# Designing a minibinder against a bacterial phage virion morphogenesis protein

Target sequence: MANGFTVKIEDRQVKNLLARAMKASEDLTPAMKAIGEHLRRSTEENFAGEHAPDGTPWKPLSARYRKWKEKHGKGRKILTESSELRGSVHYDAEPHRMIIGSGKVYAAIHQLGGKAGRGRKVTIPPRPFLGIGPDDRVEINEIIKDHLRMAFSGR

Starting minibinder: MKFRFGIEILITKKGNILNGLFFSDEKDGPFHAVKPSNYLEDISEEEAQKIIDTFLEQNPDFDREKYEKLALKSYKKLKKELE

Here is the predicted structure of the unmutated complex.
Amino acid sequence: MANGFTVKIEDRQVKNLLARAMKASEDLTPAMKAIGEHLRRSTEENFAGEHAPDGTPWKPLSARYRKWKEKHGKGRKILTESSELRGSVHYDAEPHRMIIGSGKVYAAIHQLGGKAGRGRKVTIPPRPFLGIGPDDRVEINEIIKDHLRMAFSGR
Amino acid sequence: MKFRFGIEILITKKGNILNGLFFSDEKDGPFHAVKPSNYLEDISEEEAQKIIDTFLEQNPDFDREKYEKLALKSYKKLKKELE
């Protein structure tokens, strides 16, 4: 089973500011909303650029896609299902918690890859669209620092 | 809006930022297939398959055939658009 180890989006000053905020029972909903909006945009960029959150390009869909691309002289985006899934990505922000994801039953298999089909397994390749890549980590830390510096201004 | 799959960010009382996978079964409410972790980009294809298999094993009332049918349909739709 994959582990659930603690992962820190680390800046020690951010951690100290957050610990102070949590001790003071600060409502971090505005920061959580800003993080959610950043990740929503980052997810849109992953779909548009056809790459994982860390910038790794998605694998091409098929030989037919490659042939179509050659025939028309430019890349055709990975389409329809990406558009429906792409449009389903939303976030919800709470004082100390944020979720970003999809209500589509099939979202997980496109993110993680996997097999489908009875008796015979069709391999669906992963096309990761959700995540916290290196640039996302930097932005999340900056959002938190900005929010808490404002909240603690003149204190 | 309902979430079936996503990522979750949590702030702890000690100021740590945790993140992890989030799954939800509409019948039984939110369910985490794995504990929060750094993450999705660190998950191999093998680990991803284990996560999905574990979810299906732990939720026997979940309509596995419906899930697989929708997943396959969505993939075939995408391939068809490119033909």

All structures and outcomes here are computed predictions, and no binding has been measured.

## Trial 1: K35→E, S74→V, K77→E

Together, these binder edits are predicted to be neutral. The pose shifts, and helical position 74 trades target Y106 and H110 for packing against target F5. Positions 35 and 77 contribute little before or after. The starting sequence remains the working design.

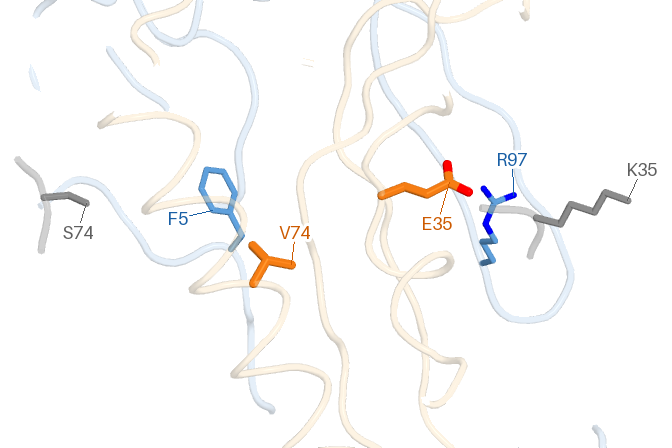
S74→V and K35→E with target F5 and R97, the old binder overlaid on the new pose (old side chains gray, new orange, target blue). Dashes in these pictures mark polar contacts in a single prediction; the discussion ignores those that don't recur across predictions.

## Trial 2: K14→R, L18→I, A48→G

Predicted affinity is essentially unchanged, so the edits are dropped. Binder R14 gains a backbone hydrogen bond to target K15, while I18 leaves target T6 and G48 only grazes target L112. These changes may be minor, or may cancel.

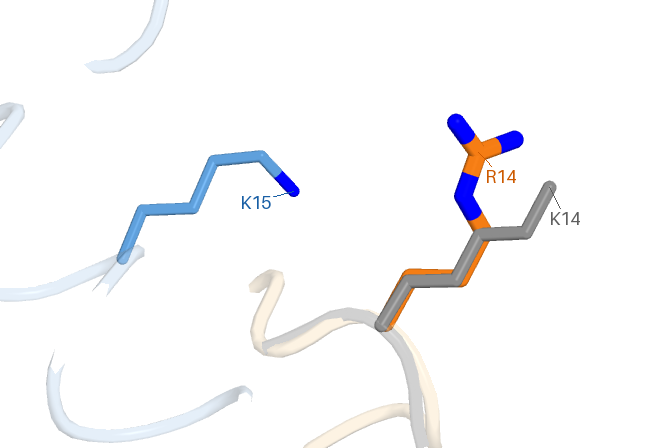
K14→R beside target K15.

## Trial 3: L10→A, I17→L, K73→E

Predicted affinity increases, and all three edits enter the working design. On the binder's second strand, L17 keeps isoleucine's hydrophobic partners, target I9, L18 and I144, and adds packing and a backbone hydrogen bond with target E10. That makes it the likeliest contributor, since A10 loosens contact with target R97 and position 73 has no steady partner.

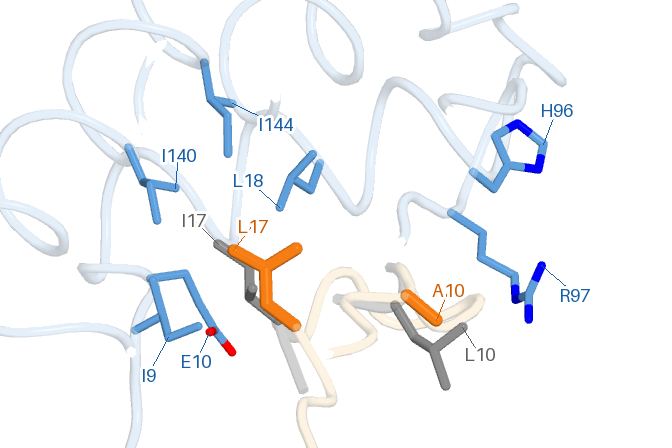
I17→L and L10→A with target I9, E10, L18, H96, R97 and I144.

## Trial 4: L17→Y, Y39→L, L40→Y

This set is predicted to be harmful and is discarded. Binder Y17 reaches target I140 and I144 but loses target I9, E10 and L18, suggesting that the ring fits poorly where leucine sat. In the loop, L39 retains its predecessor's contacts and Y40 finds new ones, evidently without compensating.

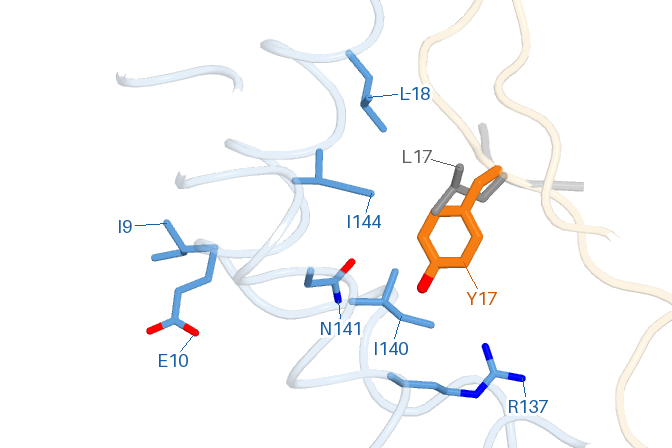
L17→Y among target I9, E10, L18, I140 and I144.

## Trial 5: E8→I, L17→E, E68→N

Predicted affinity decreases, leaving the working design unchanged. Binder E17 gives up its hydrophobic contacts for a salt bridge to target R137, probably a poor exchange. The other edits confound this reading, because I8 loses a salt bridge to target R97 and N68 loses one to target R120.

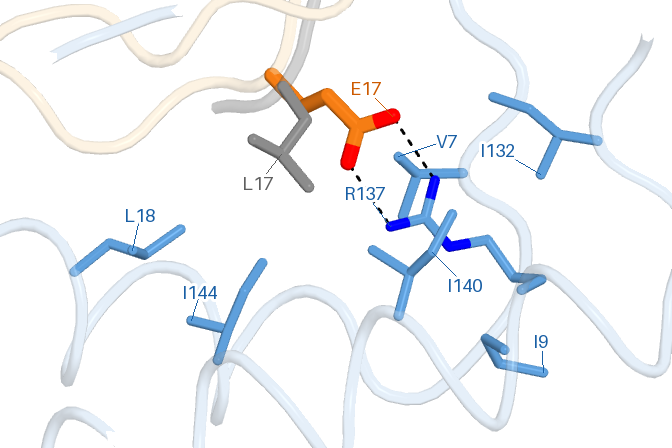
L17→E with target I9, L18, R137 and I144.

## Trial 6: R4→Y, I11→M, Y67→W

The combination is predicted to be deleterious and is not kept. At the end of the binder's first strand, M11 still sits against target L18, M22, L28 and M32, but swaps packing on target H96 for I144. Binder Y4 preserves arginine's contacts, while W67 loses target I109 and gains a hydrogen bond to the backbone of target V105. No single cause stands out.

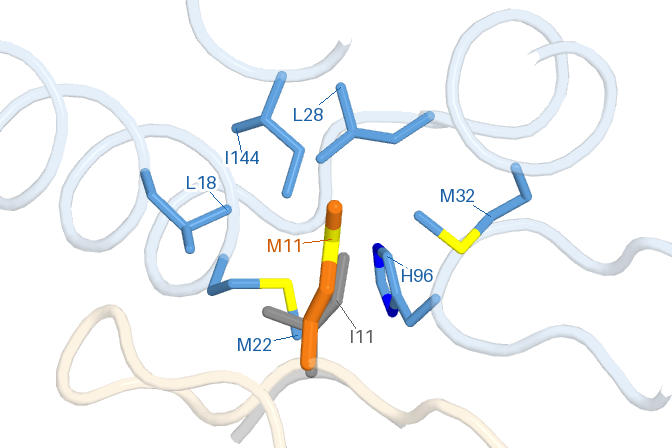
I11→M among target L18, M22, L28, M32, H96 and I144.

## Trial 7: I9→F, L17→H, S74→R

Predicted affinity falls sharply, and the edits are rejected. Binder F9 keeps its backbone bond to target M98 but now packs against target M32, I35 and I140, and the pose shifts. The more polar H17 holds none of leucine's contacts, and R74 exchanges a hydrogen bond with target H110 for one with target E81. Extra bulk at 9 and lost packing at 17 may compound each other.

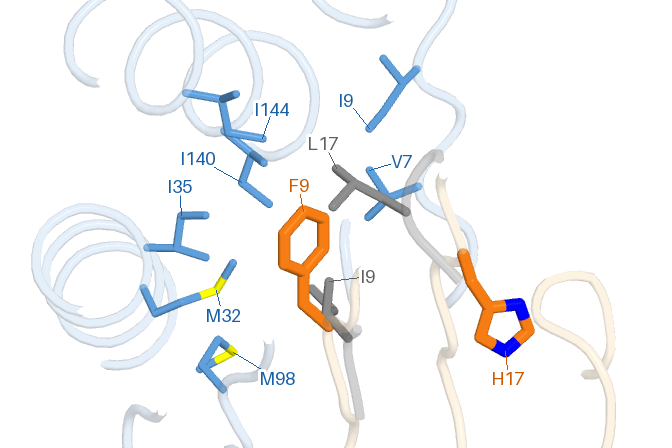
I9→F and L17→H with target I9, M32, I35, M98, I140 and I144.

## Trial 8: F5→Y, L17→M, L78→M

These edits are predicted to be harmful and are set aside. Binder M17 retains leucine's contacts and even adds a backbone bond to target I9, so the cost may lie elsewhere. Binder Y5 loses target A107, perhaps because its hydroxyl suits that largely nonpolar patch poorly, and M78 moves from target L61 and I78 to T6.

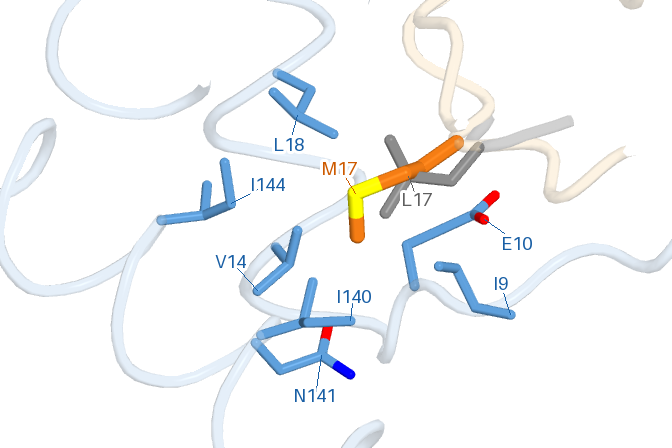
L17→M with target I9, E10, L18, I140 and I144.

## Trial 9: I7→L, E81→M, E83→K

The changes are predicted to be harmless but bring no gain, so the working design stands. Binder L7 preserves the backbone bond to target I100 and adds packing on target I132, suggesting that either aliphatic isomer fits. Near the binder's C-terminus, M81 loses the hydrogen bonds to target T80 and position 83 remains peripheral.

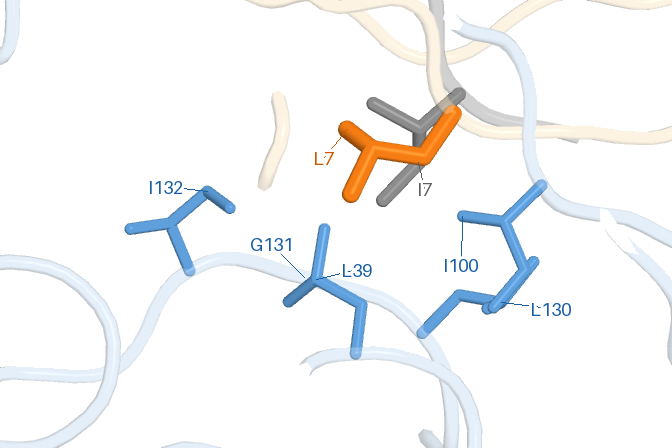
I7→L beside target I100, G131 and I132.

## Trial 10: R4→Y, A10→N, E83→V

Predicted affinity drops, and none of these is retained. The contacts offer little explanation: binder Y4 keeps the backbone bond to target S102 and the packing along target G103 to V105, while positions 10 and 83 stay marginal. Both sets containing R4→Y fare worse, though neither isolates it.

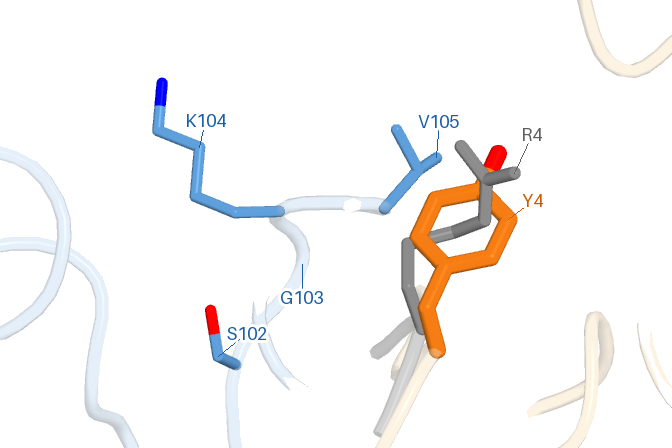
R4→Y along target S102, G103, K104 and V105.

## Trial 11: N16→I, Y75→F, L78→A

This trio is predicted to be deleterious and is abandoned. Binder I16 gains a backbone bond to target V7 and packs on target V7, I9 and I144. However, the pose shifts, binder L17 loses target I9, and helical positions 75 and 78 disengage. The local gain seems to be outweighed.

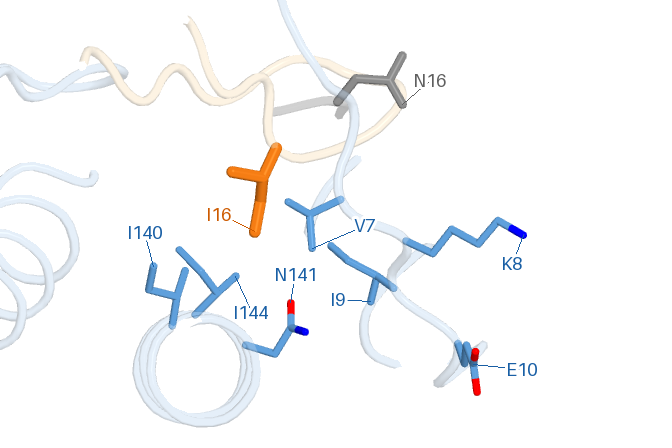
N16→I with target V7, I9 and I144.

## Trial 12: K2→Q, I11→M, F23→N

A large decrease in predicted affinity rules this set out. Binder M11 keeps all of isoleucine's contacts, Q2 gains a backbone hydrogen bond to target H90, and N23 loses target A108. That hardly explains so large a drop, although removing an aromatic strand residue might also weaken the binder's fold.

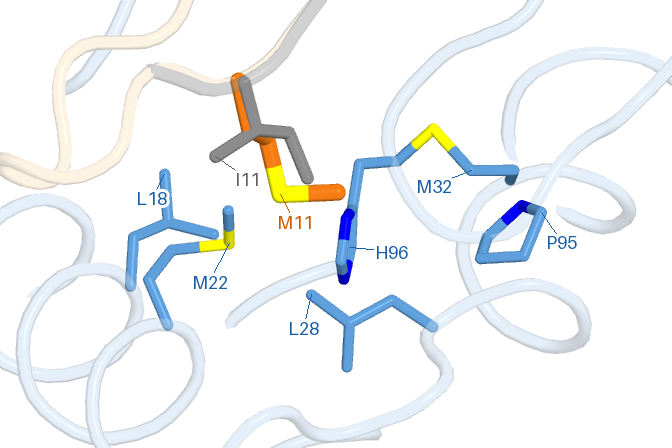
I11→M among target L18, M22, L28, M32 and H96.

## Trial 13: N19→V, D61→E, F62→V

The edits are predicted to be beneficial and join the working design. The pose shifts, and binder V19 and L21 form backbone bonds to target V7 and F5, respectively. Valine favors strands and plausibly suits target I9 and I132 better than asparagine does. The previously unengaged binder loop also docks: E61 packs on target I109 and makes backbone bonds with target K115 and R120, while V62 meets target L112. Either region could drive the gain.

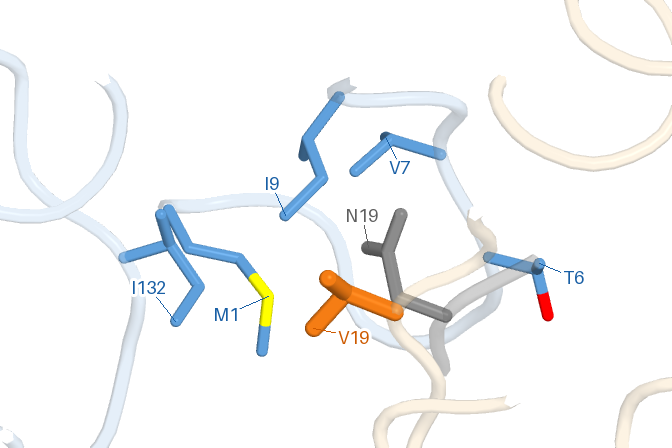
N19→V with target V7, I9 and I132.

## Trial 14: L21→P, T54→D, Y67→M

Predicted affinity decreases, so these are not carried forward. Proline has no amide hydrogen and pairs poorly within sheets, and binder P21 loses the backbone bond to target F5. The pose shifts and binder L17 releases target E10. Binder M67 also loses target L112, while position 54 has no steady partner either way.

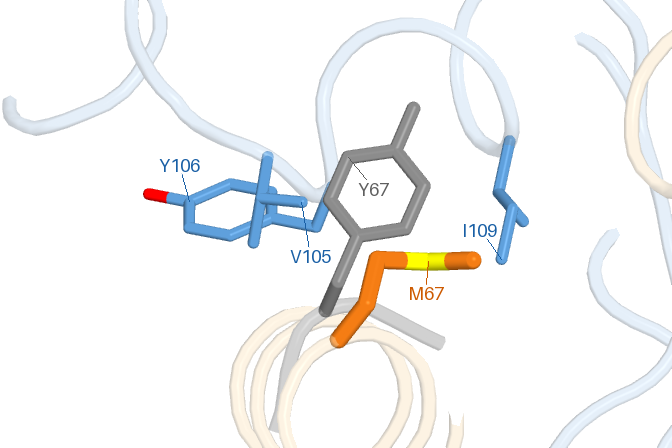
Y67→M with target V105, Y106 and I109, the old binder overlaid on the new pose.

## Trial 15: F3→I, F22→V, N38→G

This set is predicted to be helpful and updates the working design. Binder I3 gives up target H90, Y91 and D92 but holds target I99 to G101, and neighboring binder K2 gains a backbone bond to target G103. The smaller side chain may let the strand pairing extend. Binder V22 only brushes target I99, and position 38 stays uninvolved.

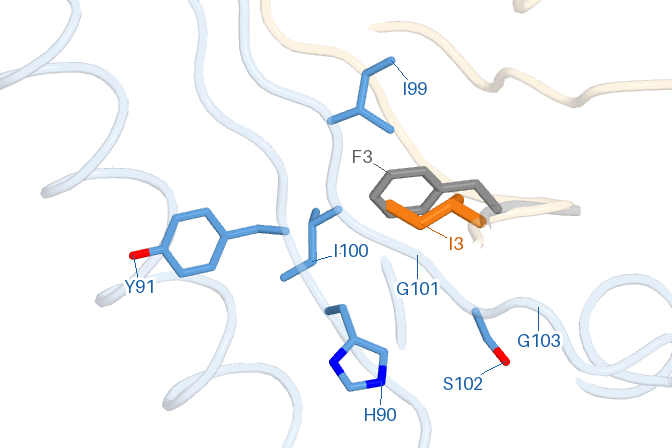
F3→I with target H90, Y91, I99, I100, G101 and G103.

## Trial 16: I3→F, E8→W, K35→L

The edits are predicted to be strongly deleterious and are discarded. Binder F3 recovers its former contacts, but the bond between binder K2 and target G103 disappears, supporting a link between position 3 and strand pairing. Binder W8 also forfeits the salt bridge to target R97, and L35 loses target T6, so the reversion cannot take all the blame.

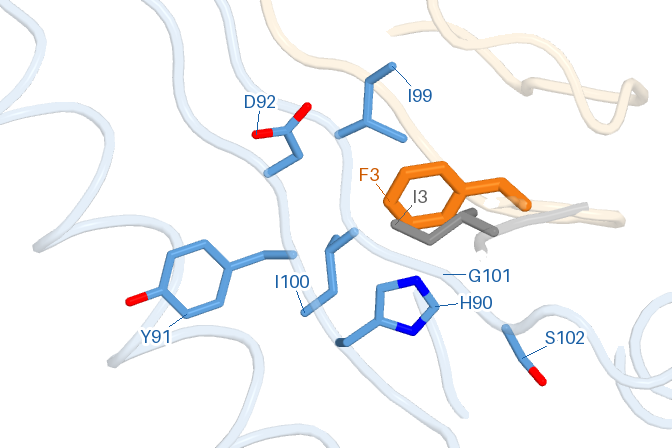
I3→F with target H90, Y91, D92, I99, I100 and G101.

## The final design

The best design comes from trial 15 and has far higher predicted affinity than the start, with a confidently modelled interface. It carries F3→I, L10→A, I17→L, N19→V, F22→V, N38→G, D61→E, F62→V and K73→E.

Final sequence: MKIRFGIEIAITKKGNLLVGLVFSDEKDGPFHAVKPSGYLEDISEEEAQKIIDTFLEQNPEVDREKYEKLALESYKKLKKELE

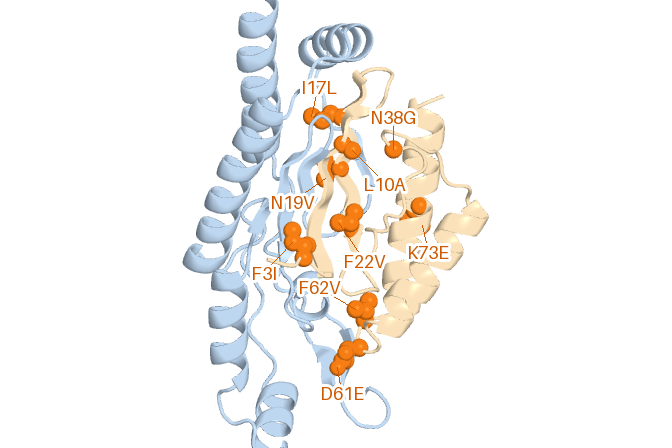
The final complex, with the target pale blue, the binder pale orange and side chains that differ from the start as orange spheres.

## What this target wants

The predictions favor backbone pairing along two target segments: binder residues 2 to 11 against target H96 to G103, and binder residues 17 to 21 against target F5 to E10.

Along the first, they favor isoleucine at binder position 3, phenylalanine at 5 against target A107, A108 and L130, isoleucine or leucine at 7, and isoleucine at 9 and 11. Glutamate at 8 complements target R97, and arginine is the safer choice at 4. Along the second, they favor leucine at 17 against target I9, L18 and I144, with valine at 19 and leucine at 21. Binder E61 and V62 add a foothold around target I109, L112 and K115.

The changes to avoid are aromatic or polar residues at binder position 17, extra bulk at 9, hydrophobic replacements for E8 and proline at 21. Methionine at 11 also appears only in poorer designs. Because the edits come in groups, each of these preferences is an inference.